The target was a tetratricopeptide repeat protein from Pseudomonadota.

Target sequence: MKTLLRIASYLLVMAVGLGAGFYFGTGINKATAEAFDMAEFEYYAAHVETQLSEGTDATREEAIHTFLALIEKRKARPNELFTEKILAADSALSYARLAALAQKRGATQEAQQYLKRAESFCPQIGWQECSAEKITSMVQRLDKQGIFKAGAGK

Starting minibinder sequence: DIRRLFSLLEQLVIAYRNKDSKTFAEKLEELLEIVEEIDDDDSEDGEDLKDVTKKLLKNNAGSGGPSPEVYEQFKEMYRLLRIYRLDIIRRRED

In silico complex, binder last:
């Protein structure tokens, strides 16, 4: 399992790098590059949902951190698809999920740090009455009801 | 049927990527039905999402393959839908 995950991560990083270089080097239009980025974003978002539903706490945390890394990648290379509001909302939900996992393992200080980070995205999201408490409530509703059910394999 | 609303985004992205115009149109019709069903207050966000979805349905009935206009409308739909799903959950009290 670990070896396959490491190989898959390495291959994914190589594929993304080669794909991006190929697209720019061949003059592939903006629409094609953005469609690839959209599919990648949704794939990893769905992977988080799959691990929340079917995984262990360890694989859940790994999936969430991988998705957050992708979000940071999108912030560093602006893309018209991924507005500041979208990236901030997904970041806030992701940190609230990490807080719930940290609380479950008794790491209360870590959980509070995650909640503070989630709340820090409220200005970019623009929700009225945005707070760590409201974001946590959303996550609890979403995750308990299985709303983020991931079905997309490859 | 909030669960269906969430799964539709992924399905629309996949259908669009695969150039499967039939499935894309079917999922757009499903999206329109769901938004009309769940948007109790005819919210501005819900109306915007319905408007872009209708534009996509009209233009997706054209000849083979999406045009640049269809892609711009798809991007607008993607951005609206990704946030609308969260707004619906936020507005519904636990």
């Amino acid at each position: 399992m670990k070896t396959l995950l490491r190989i898959a991560s390495y291959l994914l990083v190589m594929a993304v790098g080669l794909g991006a270089g190929f697209y720019f080097g061949t003059g592939i239009n903006k629409a094609t590059a953005e469609a690839f980025d959209m599919a990648e974003f949704e794939y990893y978002a769905a992977h988080v949902e799959t691990q929340l539903s079917e995984g262990t706490d360890a694989t859940r945390e790994e999936a969430i951190h991988t998705f957050l890394a992708l979000i940071e990648k999108r912030k560093a290379r602006p893309n018209e698809l991924f507005t500041e509001k979208i990236l901030a909302a997904d970041s806030a939900l992701s940190y609230a999920r990490l807080a719930a996992l940290a609380q479950k393992r008794g790491a209360t200080q870590e959980a509070q740090q995650y909640l503070k980070r989630a709340e820090s995205f409220c200005p970019q999201i623009g929700w009225q009455e945005c707070s760590a408490e409201k974001i946590t409530s959303m996550v609890q509703r979403l995750d308990k009801q299985g709303i983020f059910k991931a079905g997309a394999g490859k | 049927d909030i669960r269906r609303l969430f799964s539709l985004l992924e399905q629309l992205v996949i259908a669009y990527r695969n150039k499967d115009s039939k499935t894309f149109a079917e999922k757009l019709e499903e999206l329109l039905e769901i938004v009309e069903e769940i948007d109790d207050d005819d919210s501005e966000d819900g109306e915007d999402l319905k408007d872009v979805t209708k534009k996509l349905l009209k233009n997706n009935a054209g000849s083979g393959g999406p045009s640049p206009e269809v892609y711009e409308q798809f991007k607008e739909m993607y951005r609206l839908l990704r946030i609308y799903r969260l707004d619906i959950i936020r507005r519904r009290e636990d």

All structures were computed, and every verdict on binding came from a predicted interface score rather than a measurement.

The first variant was L86H+R90A+E93S. In the starting design, which served as the template, binder L86 lay against target L93 and W127, R90 lay against target W127 and M138, and E93 had no stable partner. The variant scored far below the template and could not be placed reliably on the target. Removing leucine and the long arginine stem may have uncovered a hydrophobic patch.

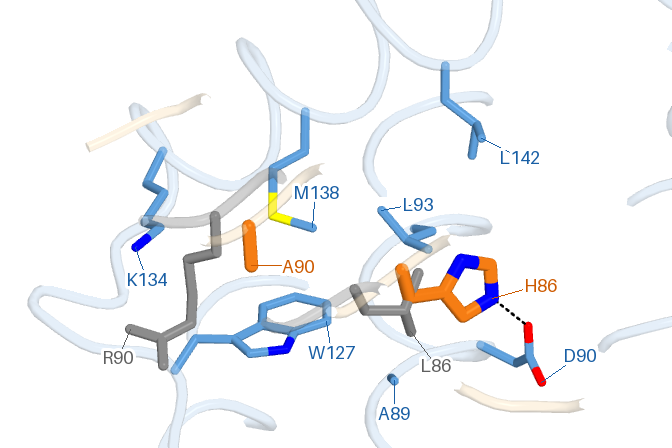
L86H+R90A near target L93, W127 and M138, with old side chains gray, new ones orange and target residues blue. Throughout, dashed lines are the polar contacts of just the one model drawn; a bond that most other predictions lack is treated as absent in the text.

L9K+I14L+K75Y changed binder L9, which rested on target E42, I14, which had no lasting contact, and K75, which paired with target E80 and touched L81. Its score fell far below the template's. No dependable binding mode emerged, and losing the lysine's salt bridge was one possible cause.

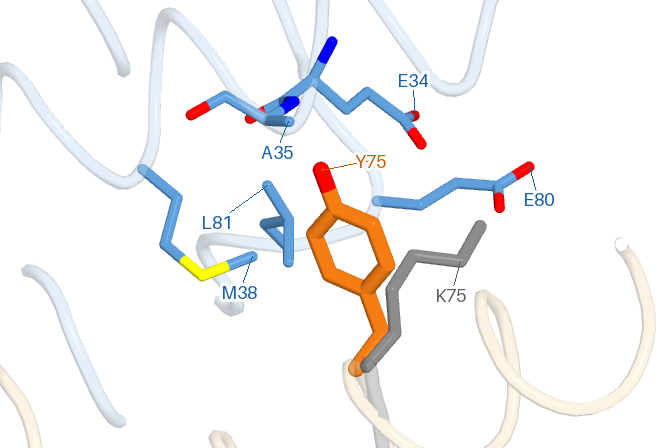
K75Y overlaid on the template's pose, near target E34, E80 and L81.

Next came R3Q+E10A+I83V. Binder R3 had grazed target G146 and I147, E10 had grazed target A46, and I83 had leaned on target K85 and I86. This variant scored far below the template. Its placement was uncertain, and the modest original contacts did not explain so large a drop.

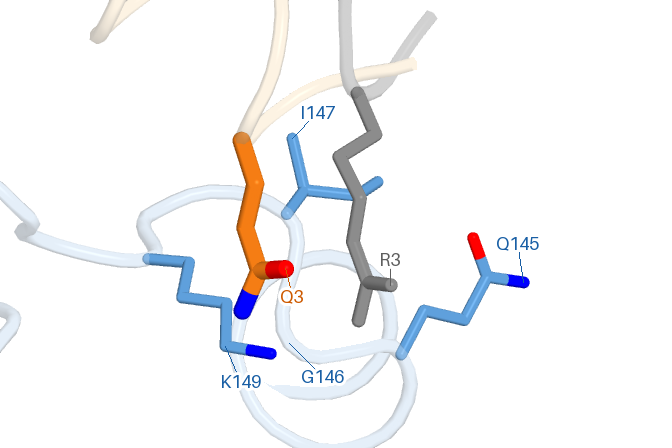
R3Q superimposed on the template's pose, beside target G146 and I147.

In F74V+R82K+I83E, binder F74 had covered target M38, and I83 had met target K85 and I86. Binder R82 had lain against target F41 and I86 while forming salt bridges with E42 and D90. The result scored below the template. The binder shifted, V74 lost target M38, and K82 and E83 each retained only target I86. Valine probably lacked the reach of phenylalanine, and lysine the broad charged head that let arginine span both acids.

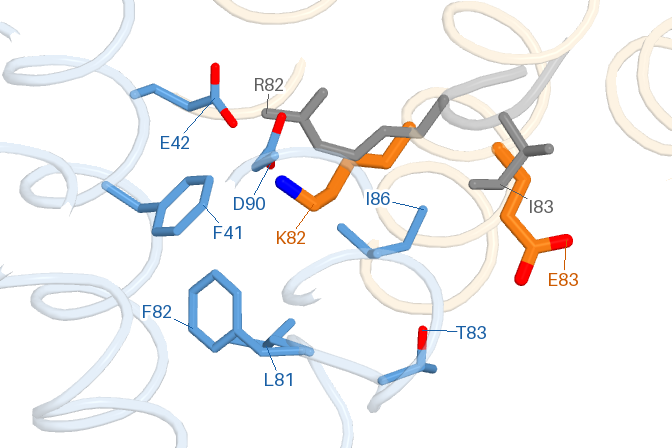
R82K+I83E among target F41, E42, I86 and D90.

L86I+I89L+R90D altered the end of binder helix 4. There L86 had touched target L93 and W127, I89 target M138, R141 and L142, and R90 target W127 and M138. The variant scored above the template and took its place, with all three replacements carried forward.

Binder I86 settled against target I86, A89 and W127, with a backbone hydrogen bond to W127. Binder L89 met target L93, M138 and L142, with a backbone hydrogen bond to R141. Binder D90 lay against target W127 and Q128, bonded to the Q128 backbone and paired with K134. Binder D87 also gained a salt bridge to target K85. Reshaped hydrophobic packing and better charge matching plausibly both helped.

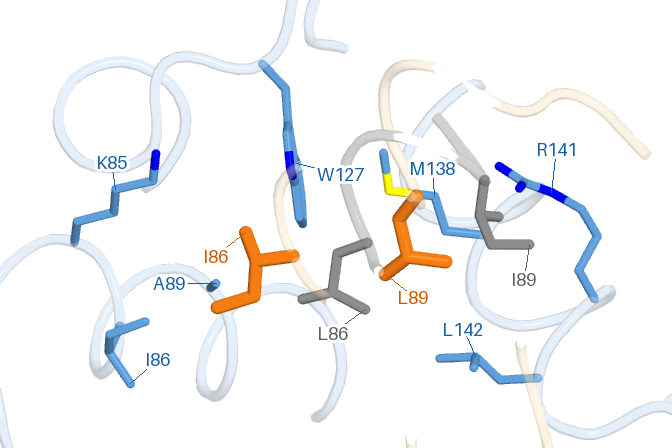
L86I+I89L beside target A89, W127, M138 and L142.

I2Y+Y71E+Y78K replaced binder I2, which only brushed target R141 and L142, and two tyrosines. Y71 had touched target A31 and M38 and hydrogen-bonded to E34 and the A31 backbone. Y78 had touched target M38, E42 and L81 and hydrogen-bonded to E42. The score landed far below the template's. Y2 and K78 made only glancing contact, E71 held nothing, and binder F74 lost target M38. Flexible charged side chains seemed poor substitutes for rings that both packed and bonded.

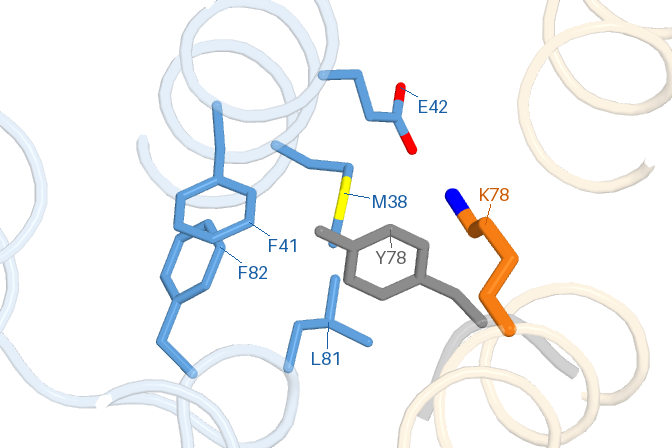
Y78K with target M38, E42 and L81.

R3M+E10L+E93Y followed. Binder R3 had rested on target L142, E10 had sat on target A46 near the like-charged E49, and E93 had skimmed target R141. The variant came in far below the template, with no trustworthy placement. Removing an acid from beside E49 might have been expected to help, so the contacts left the loss unexplained.

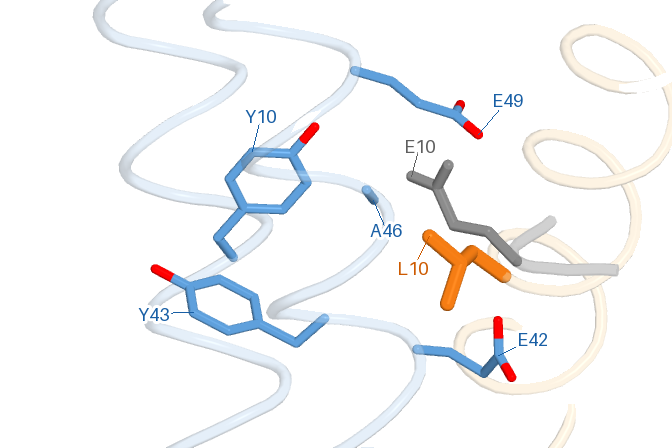
E10L laid over the template's pose, near target Y43, A46 and E49.

Before R3Y+Y78L+D94E, binder R3 touched target L142, Y78 engaged target M38, E42 and L81, and D94 grazed target R141. The replacements scored far below the template. Y3 and E94 hardly reached the target, while L78 kept only target M38. Binder Y71 and F74 both lost M38, and Y71 lost its bond to target E34. Leucine could not hydrogen-bond to E42, and its smaller size may have loosened the neighboring aromatics.

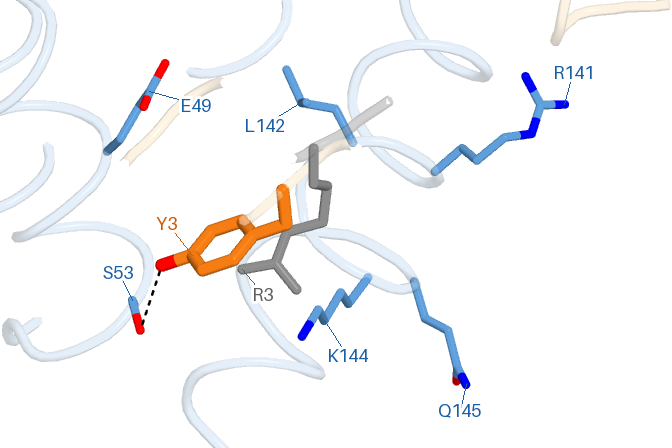
R3Y near target E49, R141 and L142.

In R17M+Y71L+L89T, binder R17 had brushed target A35 and A39, Y71 had engaged target A31, E34 and M38, and L89 had met target L93, M138, R141 and L142. This one scored below the template. M17 reached target V13 and A35, but L71 kept only target A31, and T89 only target L142. Lost hydrogen bonds and thinner hydrophobic packing probably outweighed the new contacts.

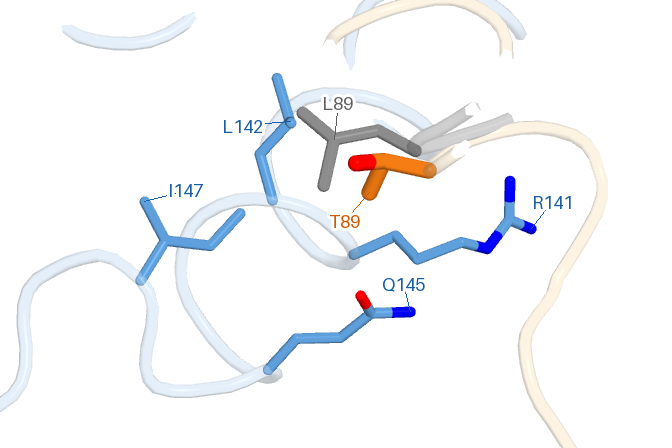
L89T near target R141 and L142, with the template overlaid on the variant's pose.

E10Y+R17F+I83E changed binder E10, on target A46 and close to E49, along with R17, which skimmed target A35 and A39, and I83, which skimmed target I86. Its score rose above the template's, and it became the new template with all three replacements kept. Y10 spread across target E42, Y43 and A46, F17 covered target A35 and M38, and E83 formed a salt bridge with target K85. The rings likely filled space over the small alanines while the acid matched a nearby charge, though no contribution was isolated.

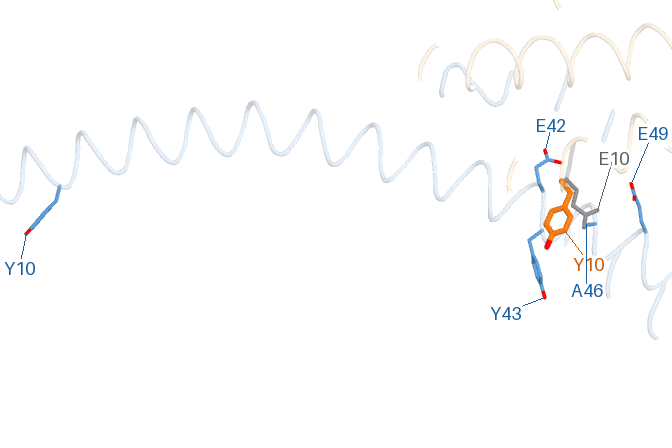
E10Y beside target E42, Y43, A46 and E49.

R3K+F74V+R92E involved binder R3 on target L142, F74 on target M38, and R92, which had a backbone hydrogen bond to target R141. It scored far below the template. The binder moved, K3 and E92 made only faint contact, and V74 had no stable partner. Binder F6, L9 and Y10 also lost contacts. Both variants containing F74V had shifted, suggesting that the ring helped seat the binder.

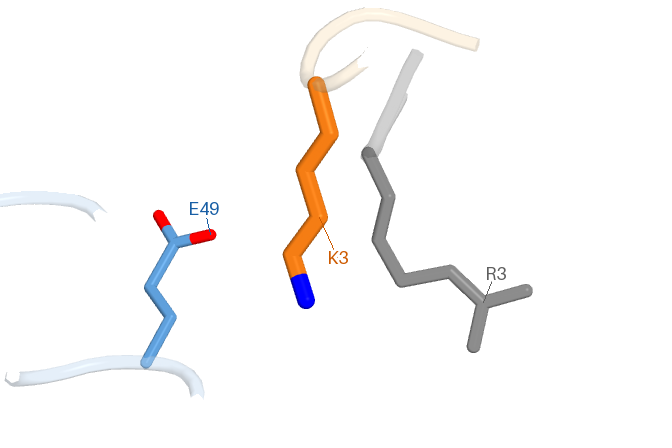
R3K near target E49, with the template superimposed on the variant's pose.

For F6M+Y71T+D90Y, binder F6 had touched target L142, Y71 had held target A31, E34 and M38, and D90 had engaged target W127, Q128 and K134. The score came out below the template's. M6 touched target E49 and L142. Y90 lay against target W127, Q128, K134 and M138 and bonded to the backbone of Q128, E129 and C130. However, T71 lost its grip, and the salt bridges to target K85 and K134 disappeared, which may have cost more than Y90 added.

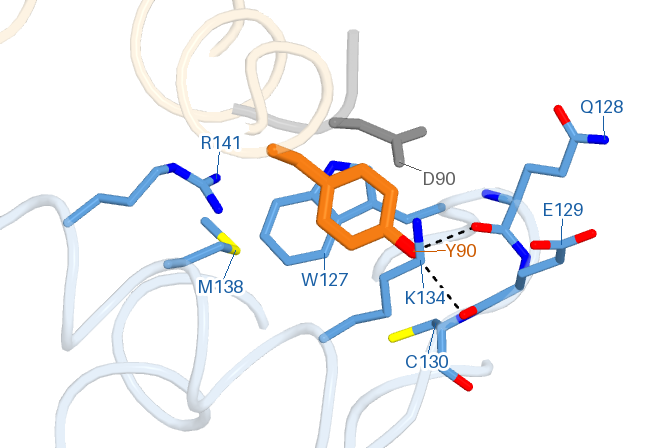
D90Y among target W127, Q128, E129, C130 and K134.

F17N+Y78M+D94N replaced binder F17 on target A35 and M38, Y78 on target M38 and E42, and D94 at the fringe of target R141. Against the template, it scored far below. N17 and N94 scarcely met the target, and M78 kept target M38 without the E42 hydrogen bond. Binder R82 and E83 lost their salt bridges as well. Giving up both rings probably unsettled the wider interface.

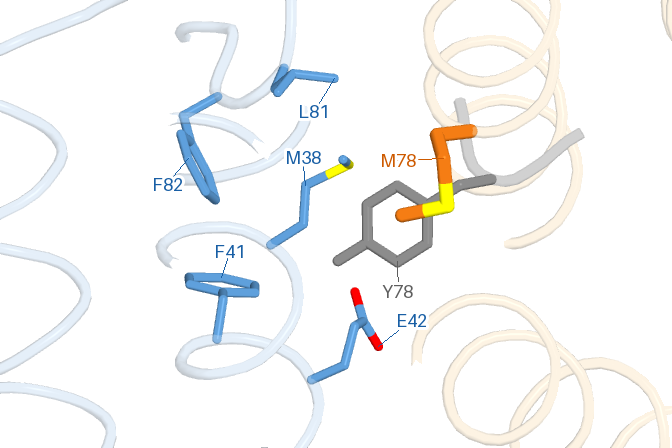
Y78M with target M38, F41 and E42.

In F6D+Y78E+L89F, binder F6 had rested on target L142, Y78 on target M38 and E42, and L89 on target M138 and L142, with a backbone bond to R141. The variant scored far below the template. F89 preserved those contacts and added target L93, but D6 sat near target E49 and E78 near target E42. Repulsion between acids, in place of aromatic packing, was the likelier cause.

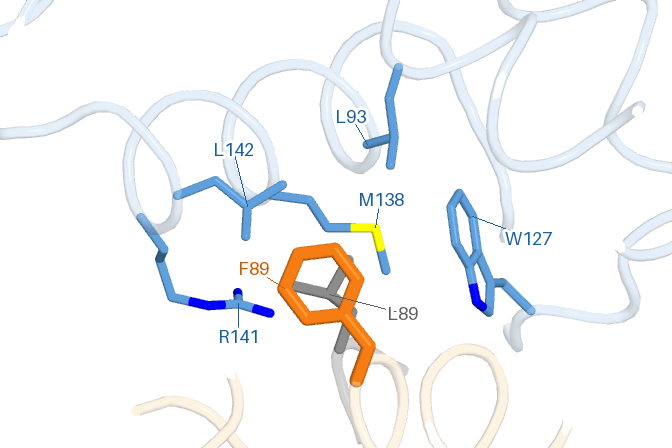
L89F beside target L93, M138, R141 and L142.

R82Q+D87L+L89E changed binder R82, which touched target F41 and I86 and paired with target D90. It also changed D87, paired with target K85, and L89, set against target M138, R141 and L142. The score dropped far below the template's, and no reliable complex was predicted. Removing salt bridges while putting a charge into a hydrophobic patch was a plausible explanation.

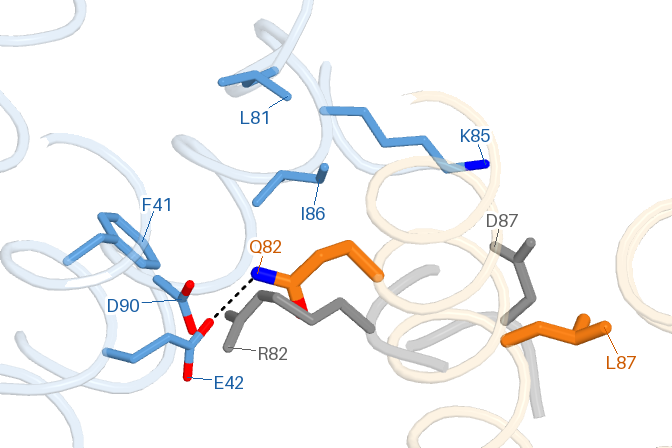
R82Q+D87L near target F41, K85, I86 and D90.

The best design combined L86I+I89L+R90D with E10Y+R17F+I83E. It scored far above the starting design, and its interface was predicted with confidence.

Final sequence: DIRRLFSLLYQLVIAYFNKDSKTFAEKLEELLEIVEEIDDDDSEDGEDLKDVTKKLLKNNAGSGGPSPEVYEQFKEMYRLLREYRIDILDRRED

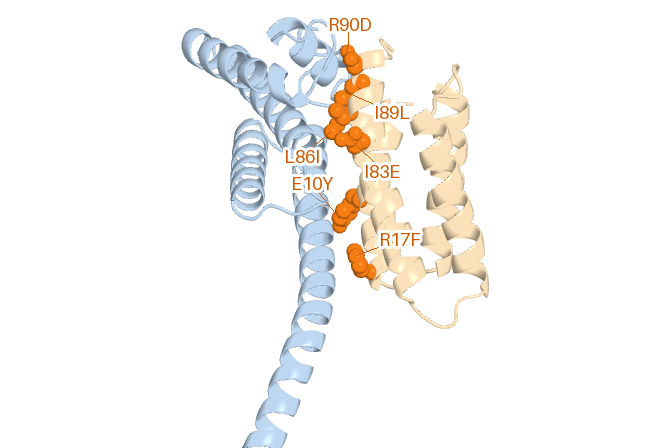
The final complex, with the target pale blue, the binder pale orange and side chains that differ from the start as orange spheres.

Overall, the predictions favored a binder that laid aromatic rings along the target helix from A31 to A46. On binder helix 4, Y71, F74 and Y78 gathered around target M38, with the tyrosines hydrogen-bonding to target E34 and E42. On helix 1, Y10 and F17 extended that surface alongside L9 and V13, while R3 and F6 met target L142. Aliphatic side chains at binder positions 86 and 89 suited the patch formed by target W127, M138 and L142.

Around this packing, the predictions favored matched charges: binder K75 and R79 toward target E80, binder R82 toward target D90, binder E83 and D87 toward target K85, and binder D90 toward target K134. They disfavored variants that removed the rings at binder positions 71, 74 or 78, replaced R3 or R82, made position 89 polar, or set acids beside target E42 and E49. Because replacements always came in groups, each of these preferences remained an inference.